Mutating a minibinder against bacterial thioredoxin

Target, bacterial thioredoxin: MSSELIVHTSDAAFEKDVLNADIPVLLDFWAPWCGPCKMIAPILDDIAAEFEGRLKVVKLNIDDNEATPSRFGVRGIPTLMVFKNGEVVATKVGALAKGQLTAFVEASIA

Starting binder: GEEKIERELRRKKDKYMEHPEEYFVRYMKERIGFSEEDAKKMYEGMDEEEYRDFLKIRMRRLRRKLLALQ

Predicted structure:
Amino acid sequence: MSSELIVHTSDAAFEKDVLNADIPVLLDFWAPWCGPCKMIAPILDDIAAEFEGRLKVVKLNIDDNEATPSRFGVRGIPTLMVFKNGEVVATKVGALAKGQLTAFVEASIA
Amino acid sequence: GEEKIERELRRKKDKYMEHPEEYFVRYMKERIGFSEEDAKKMYEGMDEEEYRDFLKIRMRRLRRKLLALQ
């Protein structure tokens, strides 16, 4: 598993890491105390490796970054959003199995 | 000093363990910006271990903040 492909963004780096990215972004809003968030973490590592070059996987810790969750109307965690050209094109709330997450990503970046 | 900080941390920890939903909901509303309804939904989905992890992180950060103020 290759967690070094995951970009850990912040409120300050969000525009650079997500909005100004040159390829689609899968953004994970998470927290270290959130059990379902921890369950999908290894799946996101797999997705990052499988989609390297076609998708940028980014994580934002809501405990440390209060502005961005509010800006995008996050109502629970984990929340997964796909960005293309700085715009949200898909949103999924809750943990997903790998096959479901892979299908979500494929549909969103097509 | 340190004795005052440890007494304050213990007092807050005991309070938050007595009223876990109230504290969690208030934190999510005031610090993160979730609605009360959404924060309550999140709490209902949490198990005891998740709440203890939440509280452990909150206490660690509070300790750092109090030490920085000395």
């Amino acid at each position: 598993m290759s967690s070094e492909l995951i970009v850990h963004t912040s409120d300050a780096a969000f525009e650079k890491d997500v909005l100004n990215a040159d390829i689609p972004v899968l953004l994970d809003f998470w927290a270290p105390w959130c059990g379902p968030c921890k369950m999908i973490a290894p799946i996101l590592d797999d997705i990052a490796a499988e989609f390297e070059g076609r998708l940028k996987v980014v994580k934002l810790n809501i405990d440390d970054n209060e502005a961005t969750p509010s800006r995008f109307g996050v109502r629970g965690i984990p929340t997964l959003m796909v960005f293309k050209n700085g715009e949200v094109v898909a949103t999924k709330v809750g943990a997903l199995a790998k096959g479901q997450l892979t299908a979500f990503v494929e549909a969103s970046i097509a | 000093g340190e004795e005052k900080i440890e007494r304050e941390l213990r007092r807050k920890k005991d309070k938050y363990m007595e009223h876990p939903e109230e504290y969690f909901v208030r934190y999510m509303k005031e610090r993160i910006g979730f609605s009360e309804e959404d924060a309550k939904k999140m709490y209902e989905g949490m198990d005891e271990e998740e709440y203890r992890d939440f509280l452990k992180i909150r206490m660690r950060r509070l300790r750092r903040k109090l030490l920085a103020l000395q």

None of these binders was made or tested; their structures and binding outcomes are all computed.

1. The first candidate changes F to V at position 34 and F to N at position 54. Binder F34, in a loop, rests on target V74, R75 and G76, while F54, in helix 4, lies against target W33. In the computational model, do these mutations tighten or loosen the complex? Prediction: They loosen it greatly, and the starting design stays. No reliable pose emerges, perhaps because both patches lose an aromatic ring.

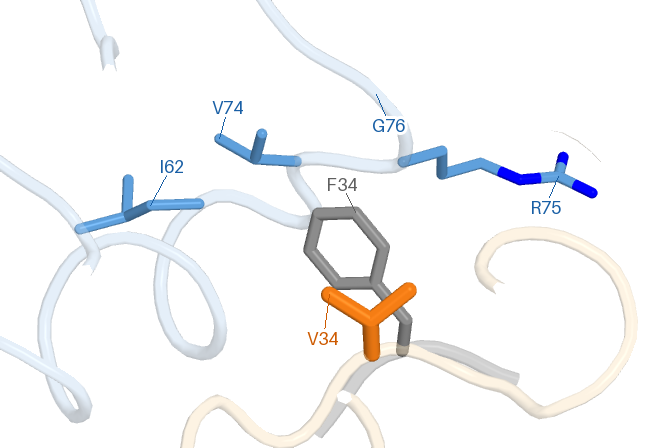
F to V at position 34, overlaid on the earlier pose near target I62, V74, R75 and G76, with the old side chain gray, the new one orange and target residues blue. The close-ups each come from a single predicted structure, whose polar contacts are dashed; some don't hold up in repeat predictions, and the text doesn't count them.

2. In helix 2, binder Y27 hydrogen-bonds to target D63 and R31 grazes target E66; nearby, F34 covers target V74 to G76. Might a candidate with Y to H at position 27, R to K at 31 and F to K at 34 be expected to bind more poorly? Prediction: Yes, far poorer binding is expected, and it is dropped. The binder cannot be placed with confidence. A charged lysine may be a poor substitute for the loop's ring.

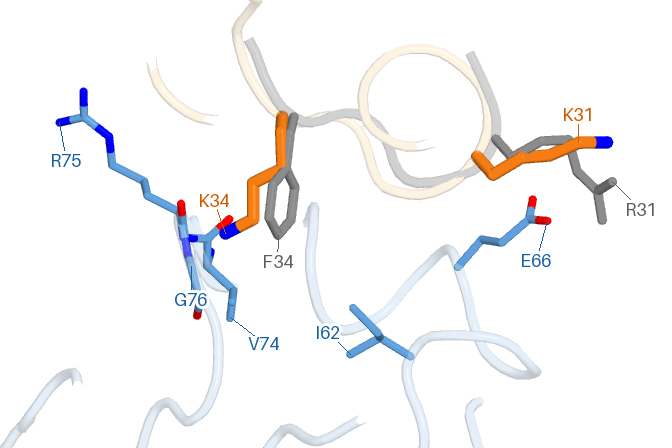
F to K at position 34 and R to K at 31, overlaid on the earlier pose near target E66 and V74 to G76.

3. Binder R31 and R58 only brush target E66 and D63, respectively, while F34 sits on target V74 to G76. Does changing R to D at position 31, F to Y at 34 and R to E at 58 weaken binding? Prediction: Yes, modelled binding is much weaker, so none is kept. There is no trustworthy pose, but the new carboxylates plausibly repel this acidic part of the target.

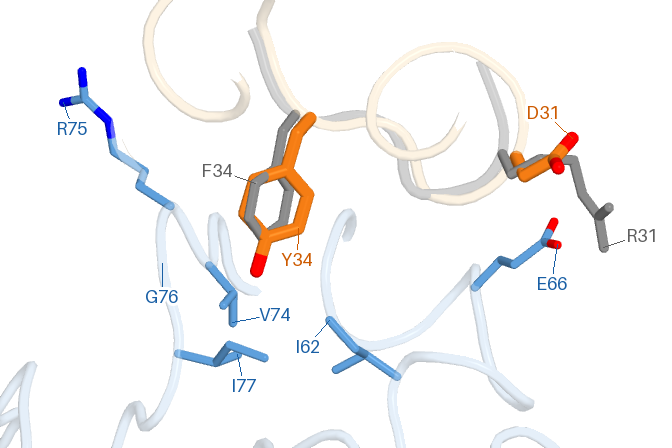
F to Y at position 34 and R to D at 31, overlaid on the earlier pose near target E66 and V74 to I77.

4. Binder R31 grazes target E66, I32 meets target I62, and M42, in helix 3, contacts target W33, G76 and I77. Do R to A at position 31, I to Y at 32 and M to Q at 42 render the binder less effective? Prediction: No, it is predicted to bind far more effectively and becomes the best design so far. Binder A31 lies against target E66, while Y32 spans target I62, E66 and P69 and hydrogen-bonds to the I62 backbone. Both bond to target S70 through their own backbones, and binder Q42 bonds to the backbone of target I77. These gains probably outweigh losses elsewhere, including binder D53's salt bridge to target K38, though no single mutation can be credited.

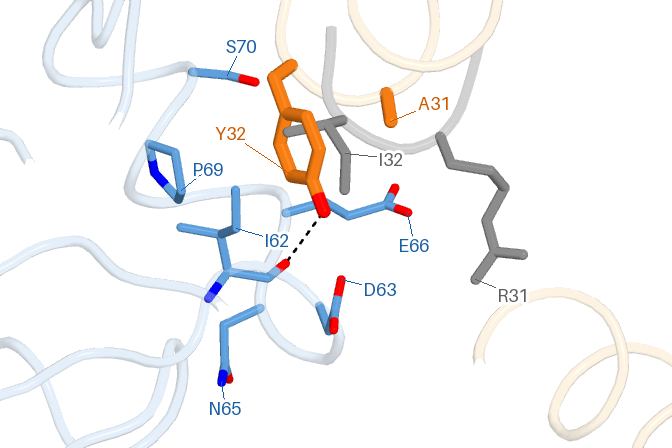
I to Y at position 32 and R to A at 31, beside target I62, E66, P69 and S70.

5. Binder Y32 now spans target I62, E66 and P69, and R58 forms a salt bridge with target D63. In the model, do Y to I at position 32 and R to Q at 58 tighten or loosen the complex? Prediction: They loosen it sharply and are discarded. Binder I32 still touches target I62 and P69 but loses the E66 contact and the hydrogen bonds, while Q58 hardly reaches target D63. Either mutation could contribute.

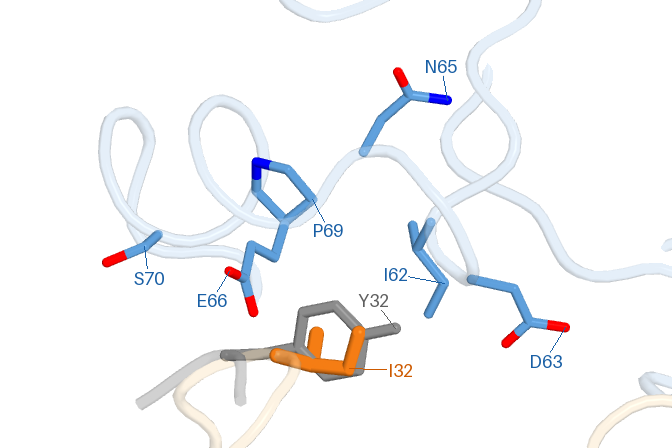
Y to I at position 32, beside target I62, E66, P69 and S70.

6. In the binder's loop, G33 skims target S70 and F34 covers target V74 to G76. Might G to R at position 33 with F to W at 34 be expected to give poorer binding? Prediction: Yes, poorer binding is expected, and the pair is set aside. Binder W34 adds a hydrogen bond to the backbone of target V74, but R33 only grazes target R75, and Y32 loses its backbone bond to target S70. The loop may need glycine's flexibility.

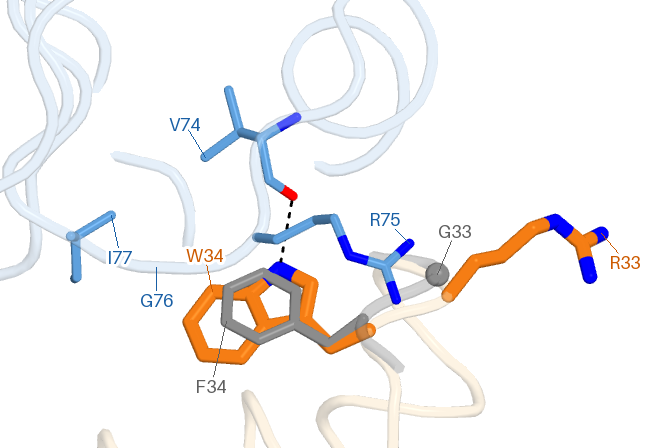
F to W at position 34 and G to R at 33, beside target V74 to I77.

7. Binder Y27 now hydrogen-bonds to target E66, and D53, in helix 4, leans on target W33. Does changing Y to R at position 27 and D to E at 53 weaken binding? Prediction: No, it strengthens computed binding, and both mutations carry forward. Binder R27 forms a salt bridge with target E66, while E53 stays against target W33. The charge pairing is a likely reason, although its effect is not isolated.

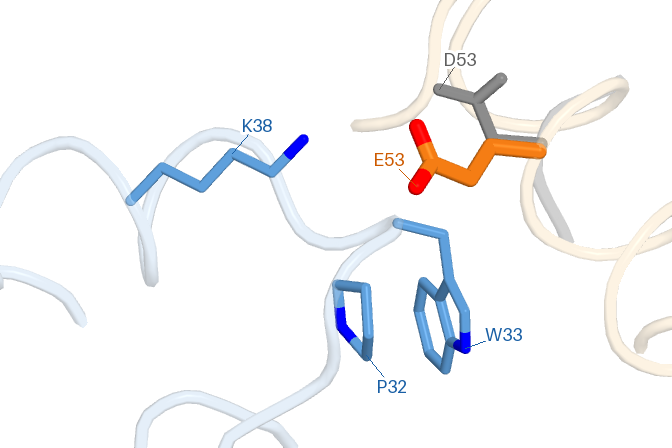
D to E at position 53, beside target P32, W33 and K38.

8. Binder Y32 lies on target I62, E66 and P69, F34 on target V74 to G76, and F54 on target W33. Do Y to N at position 32, F to L at 34 and F to V at 54 make the binder less effective? Prediction: Yes, far less effective in the model, so the rings stay. No dependable pose is found; smaller side chains probably cannot cover the same surfaces.

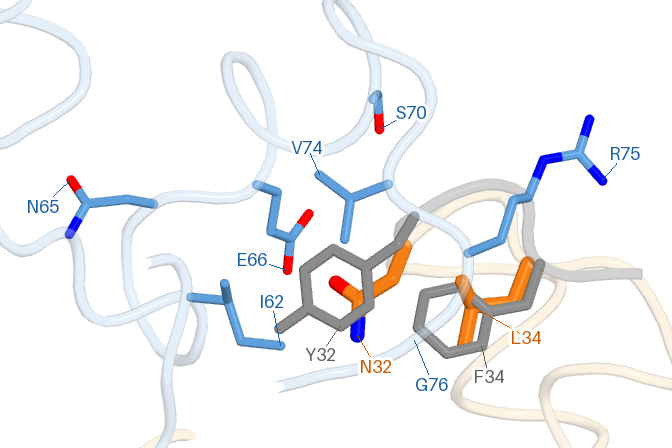
Y to N at position 32 and F to L at 34, overlaid on the earlier pose near target I62, E66 and V74 to G76.

9. Binder F34 still covers target V74 to G76, while R58 now has no stable partner. In the model, do F to W at position 34 and R to Q at 58 tighten or loosen the complex? Prediction: They tighten it, giving a new best design so far. Binder W34 keeps the packing and hydrogen-bonds to the backbone of target V74, which phenylalanine's ring cannot do. Binder Q58 brushes target D63, and R64 replaces R61 in a salt bridge to target D64. Both mutations appeared in losing candidates, which suggests that companion mutations or the surrounding design mattered there.

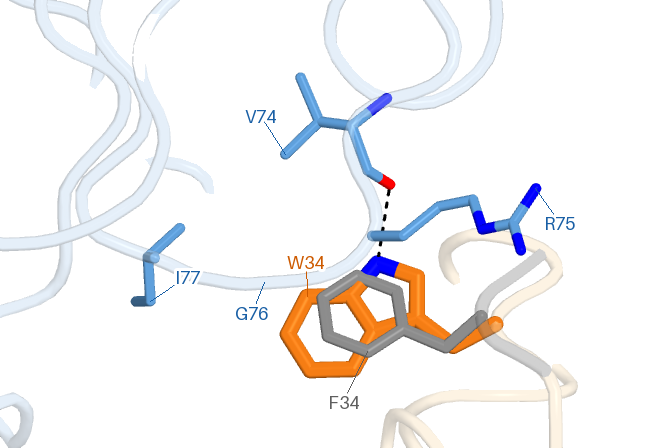
F to W at position 34, beside target V74 to I77.

10. Binder Q42 and E50 hydrogen-bond to the target backbone at I77 and G35, respectively, and E53 rests on target P32 and W33. Might Q to L at position 42, E to V at 50 and E to N at 53 be expected to impair binding? Prediction: Yes, much poorer binding is expected, and none is retained. Binder L42 and V50 touch target W33, but N53 scarcely does. Both backbone bonds vanish, and nonpolar contact apparently cannot replace them.

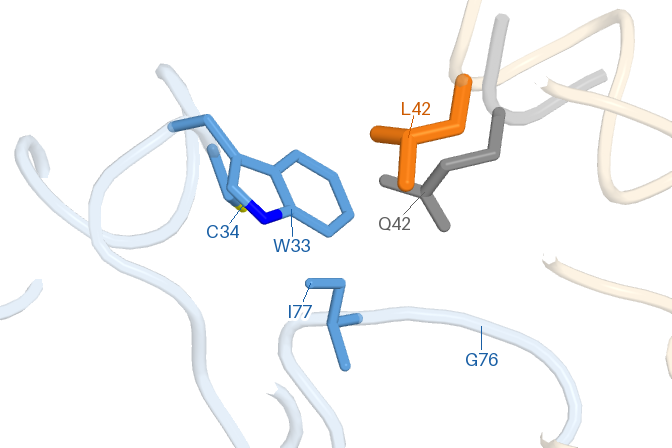
Q to L at position 42, beside target W33, C34, G76 and I77.

11. In helix 4, binder E50 touches target W33 and bonds to the backbone of target G35, while Q58 skims target D63. Does changing E to V at position 50 and Q to S at 58 weaken binding? Prediction: Yes, predicted binding falls steeply, and the candidate is dropped. Binder V50 keeps only the packing, and S58 has no lasting contact. Since Q58 touched so little, the lost hydrogen bond is the likelier cause.

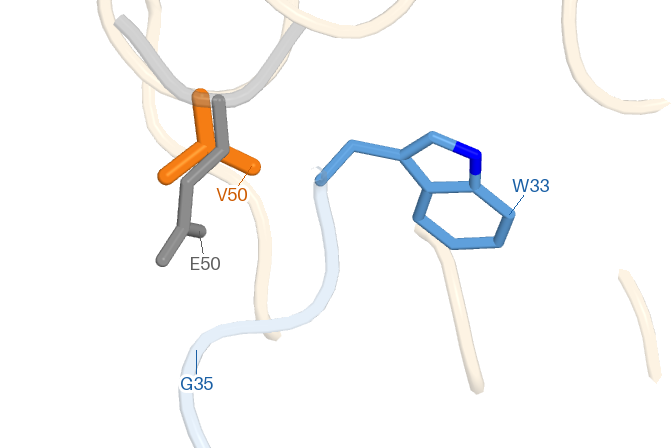
E to V at position 50, beside target W33 and G35.

12. Binder A31 contacts target E66 and S70, Y32 bonds to the backbone of target I62, and I57 lies on target P32 and D63. Do A to N at position 31, Y to F at 32 and I to Y at 57 leave the binder less effective? Prediction: Yes, it should bind far less well, so none is adopted. Binder F32 still packs but has no hydroxyl for hydrogen bonding, and Y57 loses target D63. Binder N31 bonds to target E66 rather than S70, and the salt bridges from binder R27 and R64 disappear. The damage may be shared.

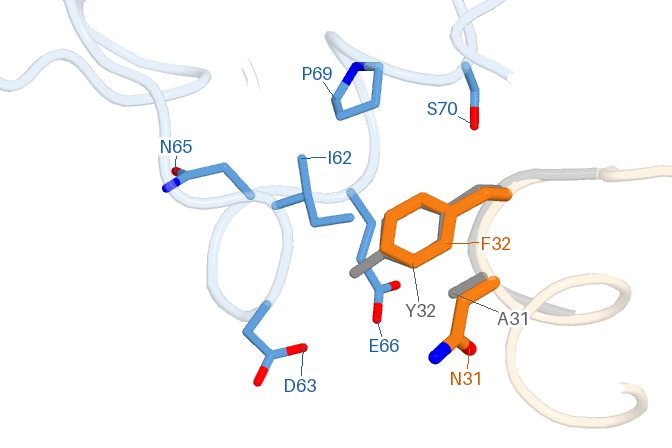
Y to F at position 32 and A to N at 31, beside target I62, E66, P69 and S70.

13. Binder R27 pairs with target E66, and F54 meets target W33. In the model, do R to H at position 27 and F to V at 54 tighten or loosen the complex? Prediction: They loosen it greatly and are rejected. Binder H27, shorter and mostly uncharged, finds no steady partner. V54 still touches target W33, though probably over less surface.

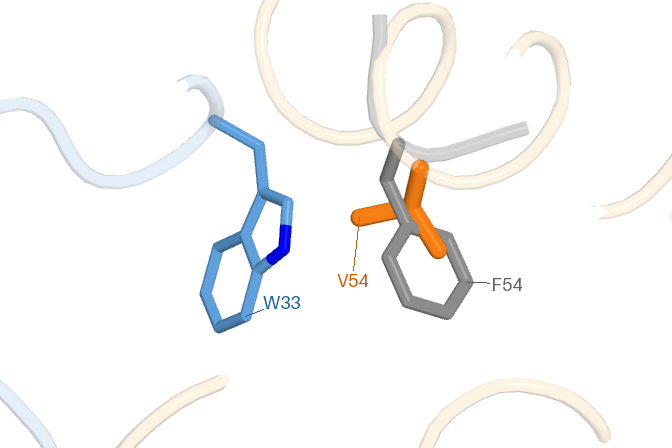
F to V at position 54, beside target W33.

14. Binder Q42 bonds to the backbone of target I77, E53 rests on target P32 and W33, and R64 pairs with target D64. Might a candidate with Q to W at position 42, E to T at 53 and R to Y at 64 bind more poorly? Prediction: Yes, poorer binding is expected, and it is not kept. Binder W42 retains the bond and adds contact with target W33 and C34, and T53 preserves the packing. Binder Y64 loses the salt bridge, the most visible possible cause.

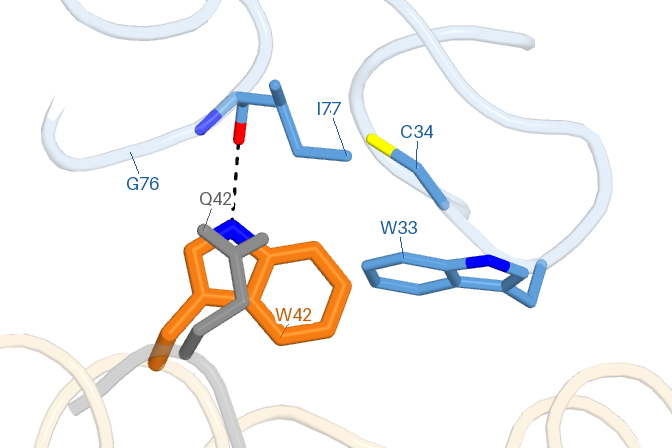
Q to W at position 42, beside target W33, C34, G76 and I77.

15. Binder W34, Q42 and E50 hydrogen-bond to the target backbone at V74, I77 and G35, respectively. Does changing W to E at position 34, Q to I at 42 and E to L at 50 weaken binding? Prediction: Yes, severely in the model, and all are discarded. The pose is uncertain, but removing a large ring along with these hydrogen-bonding groups likely leaves too little grip.

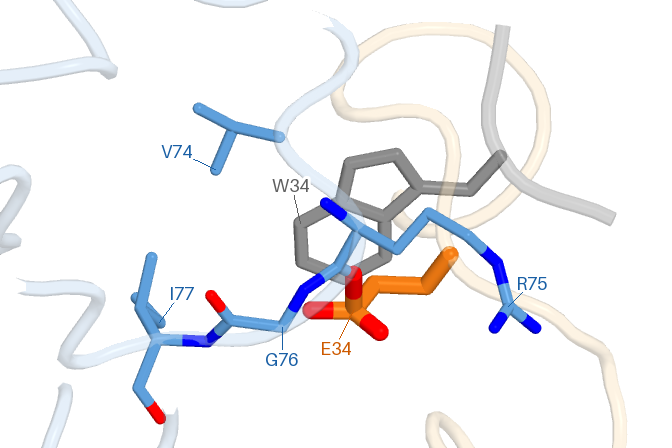
W to E at position 34, overlaid on the earlier pose near target V74 to I77.

16. Binder A31 meets target E66 and S70, E53 meets target P32 and W33, and I57 meets target P32 and D63. Do A to I at position 31, E to N at 53 and I to V at 57 render the binder less effective? Prediction: Yes, computed binding is far weaker, and the best design so far stands. The shorter N53 and V57 both lose target P32. Binder I31 loses the bond to target S70, and its bulk may explain why R27 parts from target E66.

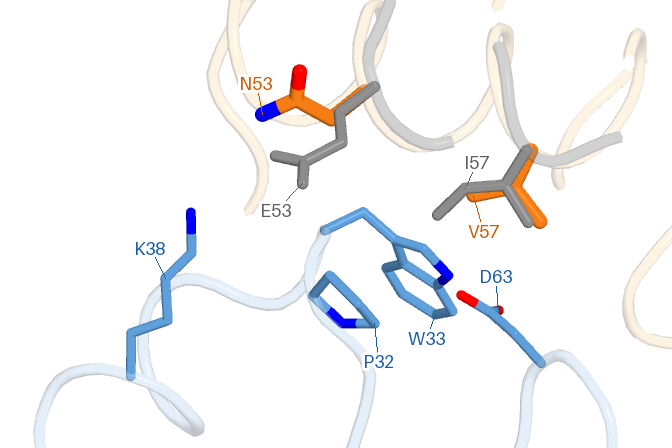
I to V at position 57 and E to N at 53, beside target P32, W33, K38 and D63.

17. Binder M46, in a loop, touches target W33, and E53 lies on target P32 and W33. In the model, do M to A at position 46 and E to Y at 53 tighten or loosen the complex? Prediction: They loosen it, so neither is kept. Binder Y53 maintains the packing, whereas A46 falls out of contact, suggesting that methionine's reach is useful.

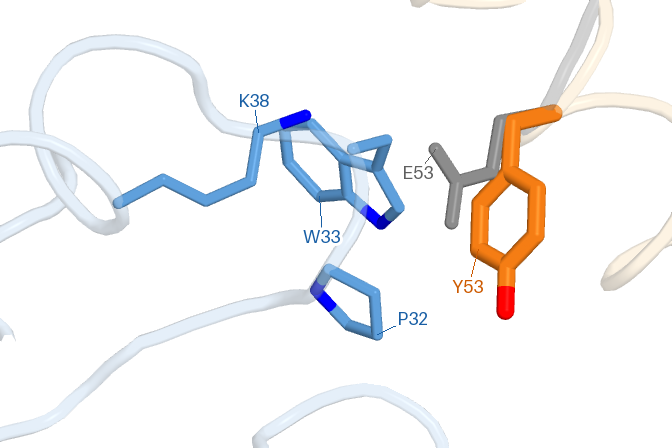
E to Y at position 53, beside target P32, W33 and K38.

18. Binder F24, in helix 2, rests on target W33, while W34 covers target V74 to G76 and bonds to the V74 backbone. Might F to W at position 24 with W to Y at 34 be expected to give poorer binding? Prediction: Yes, much poorer binding is expected, and both are dropped. Binder W24 still meets target W33, but Y34 leaves target V74 and bonds to the G76 backbone instead. That shift, or crowding at position 24, could be responsible.

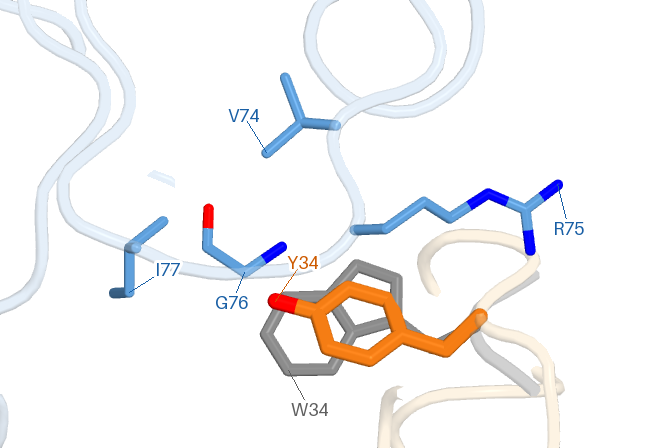
W to Y at position 34, beside target V74 to I77.

The best design overall is candidate 9, predicted to bind far better than the start, with a confidently modelled interface. It carries Y to R at position 27, R to A at 31, I to Y at 32, F to W at 34, M to Q at 42, D to E at 53 and R to Q at 58.

Final binder: GEEKIERELRRKKDKYMEHPEEYFVRRMKEAYGWSEEDAKKQYEGMDEEEYREFLKIQMRRLRRKLLALQ

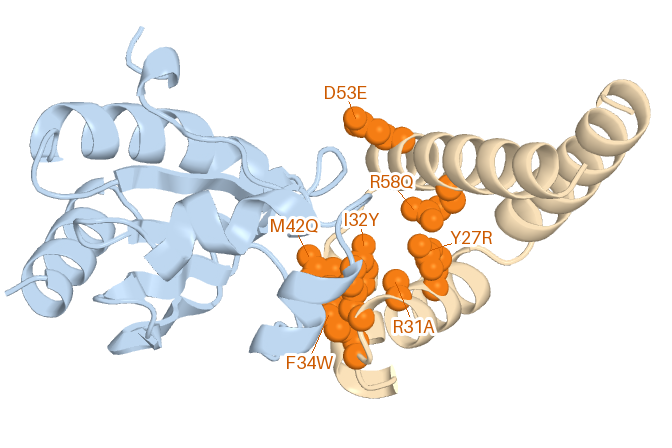
The final complex, with the target pale blue, the binder pale orange and side chains that differ from the start as orange spheres.

What does this target want from a binder? Because mutations always came in groups, each preference is an inference. The predictions favor side chains that both pack and hydrogen-bond to the target backbone: binder Y32 at target I62, W34 at target V74, Q42 at target I77 and E50 at target G35. They also favor surrounding target W33 with binder F24, M28, M46, E53 and F54, with I57 against target P32. Arginines at binder positions 27 and 64 suit the acidic target E66 and D64, and small residues suit binder positions 31 and 33.

The predictions argue against shrinking the binder's rings at 32, 34 and 54, putting purely aliphatic side chains at 42 and 50, shortening those at 46 and 57, or facing target D63 and E66 with negative charge.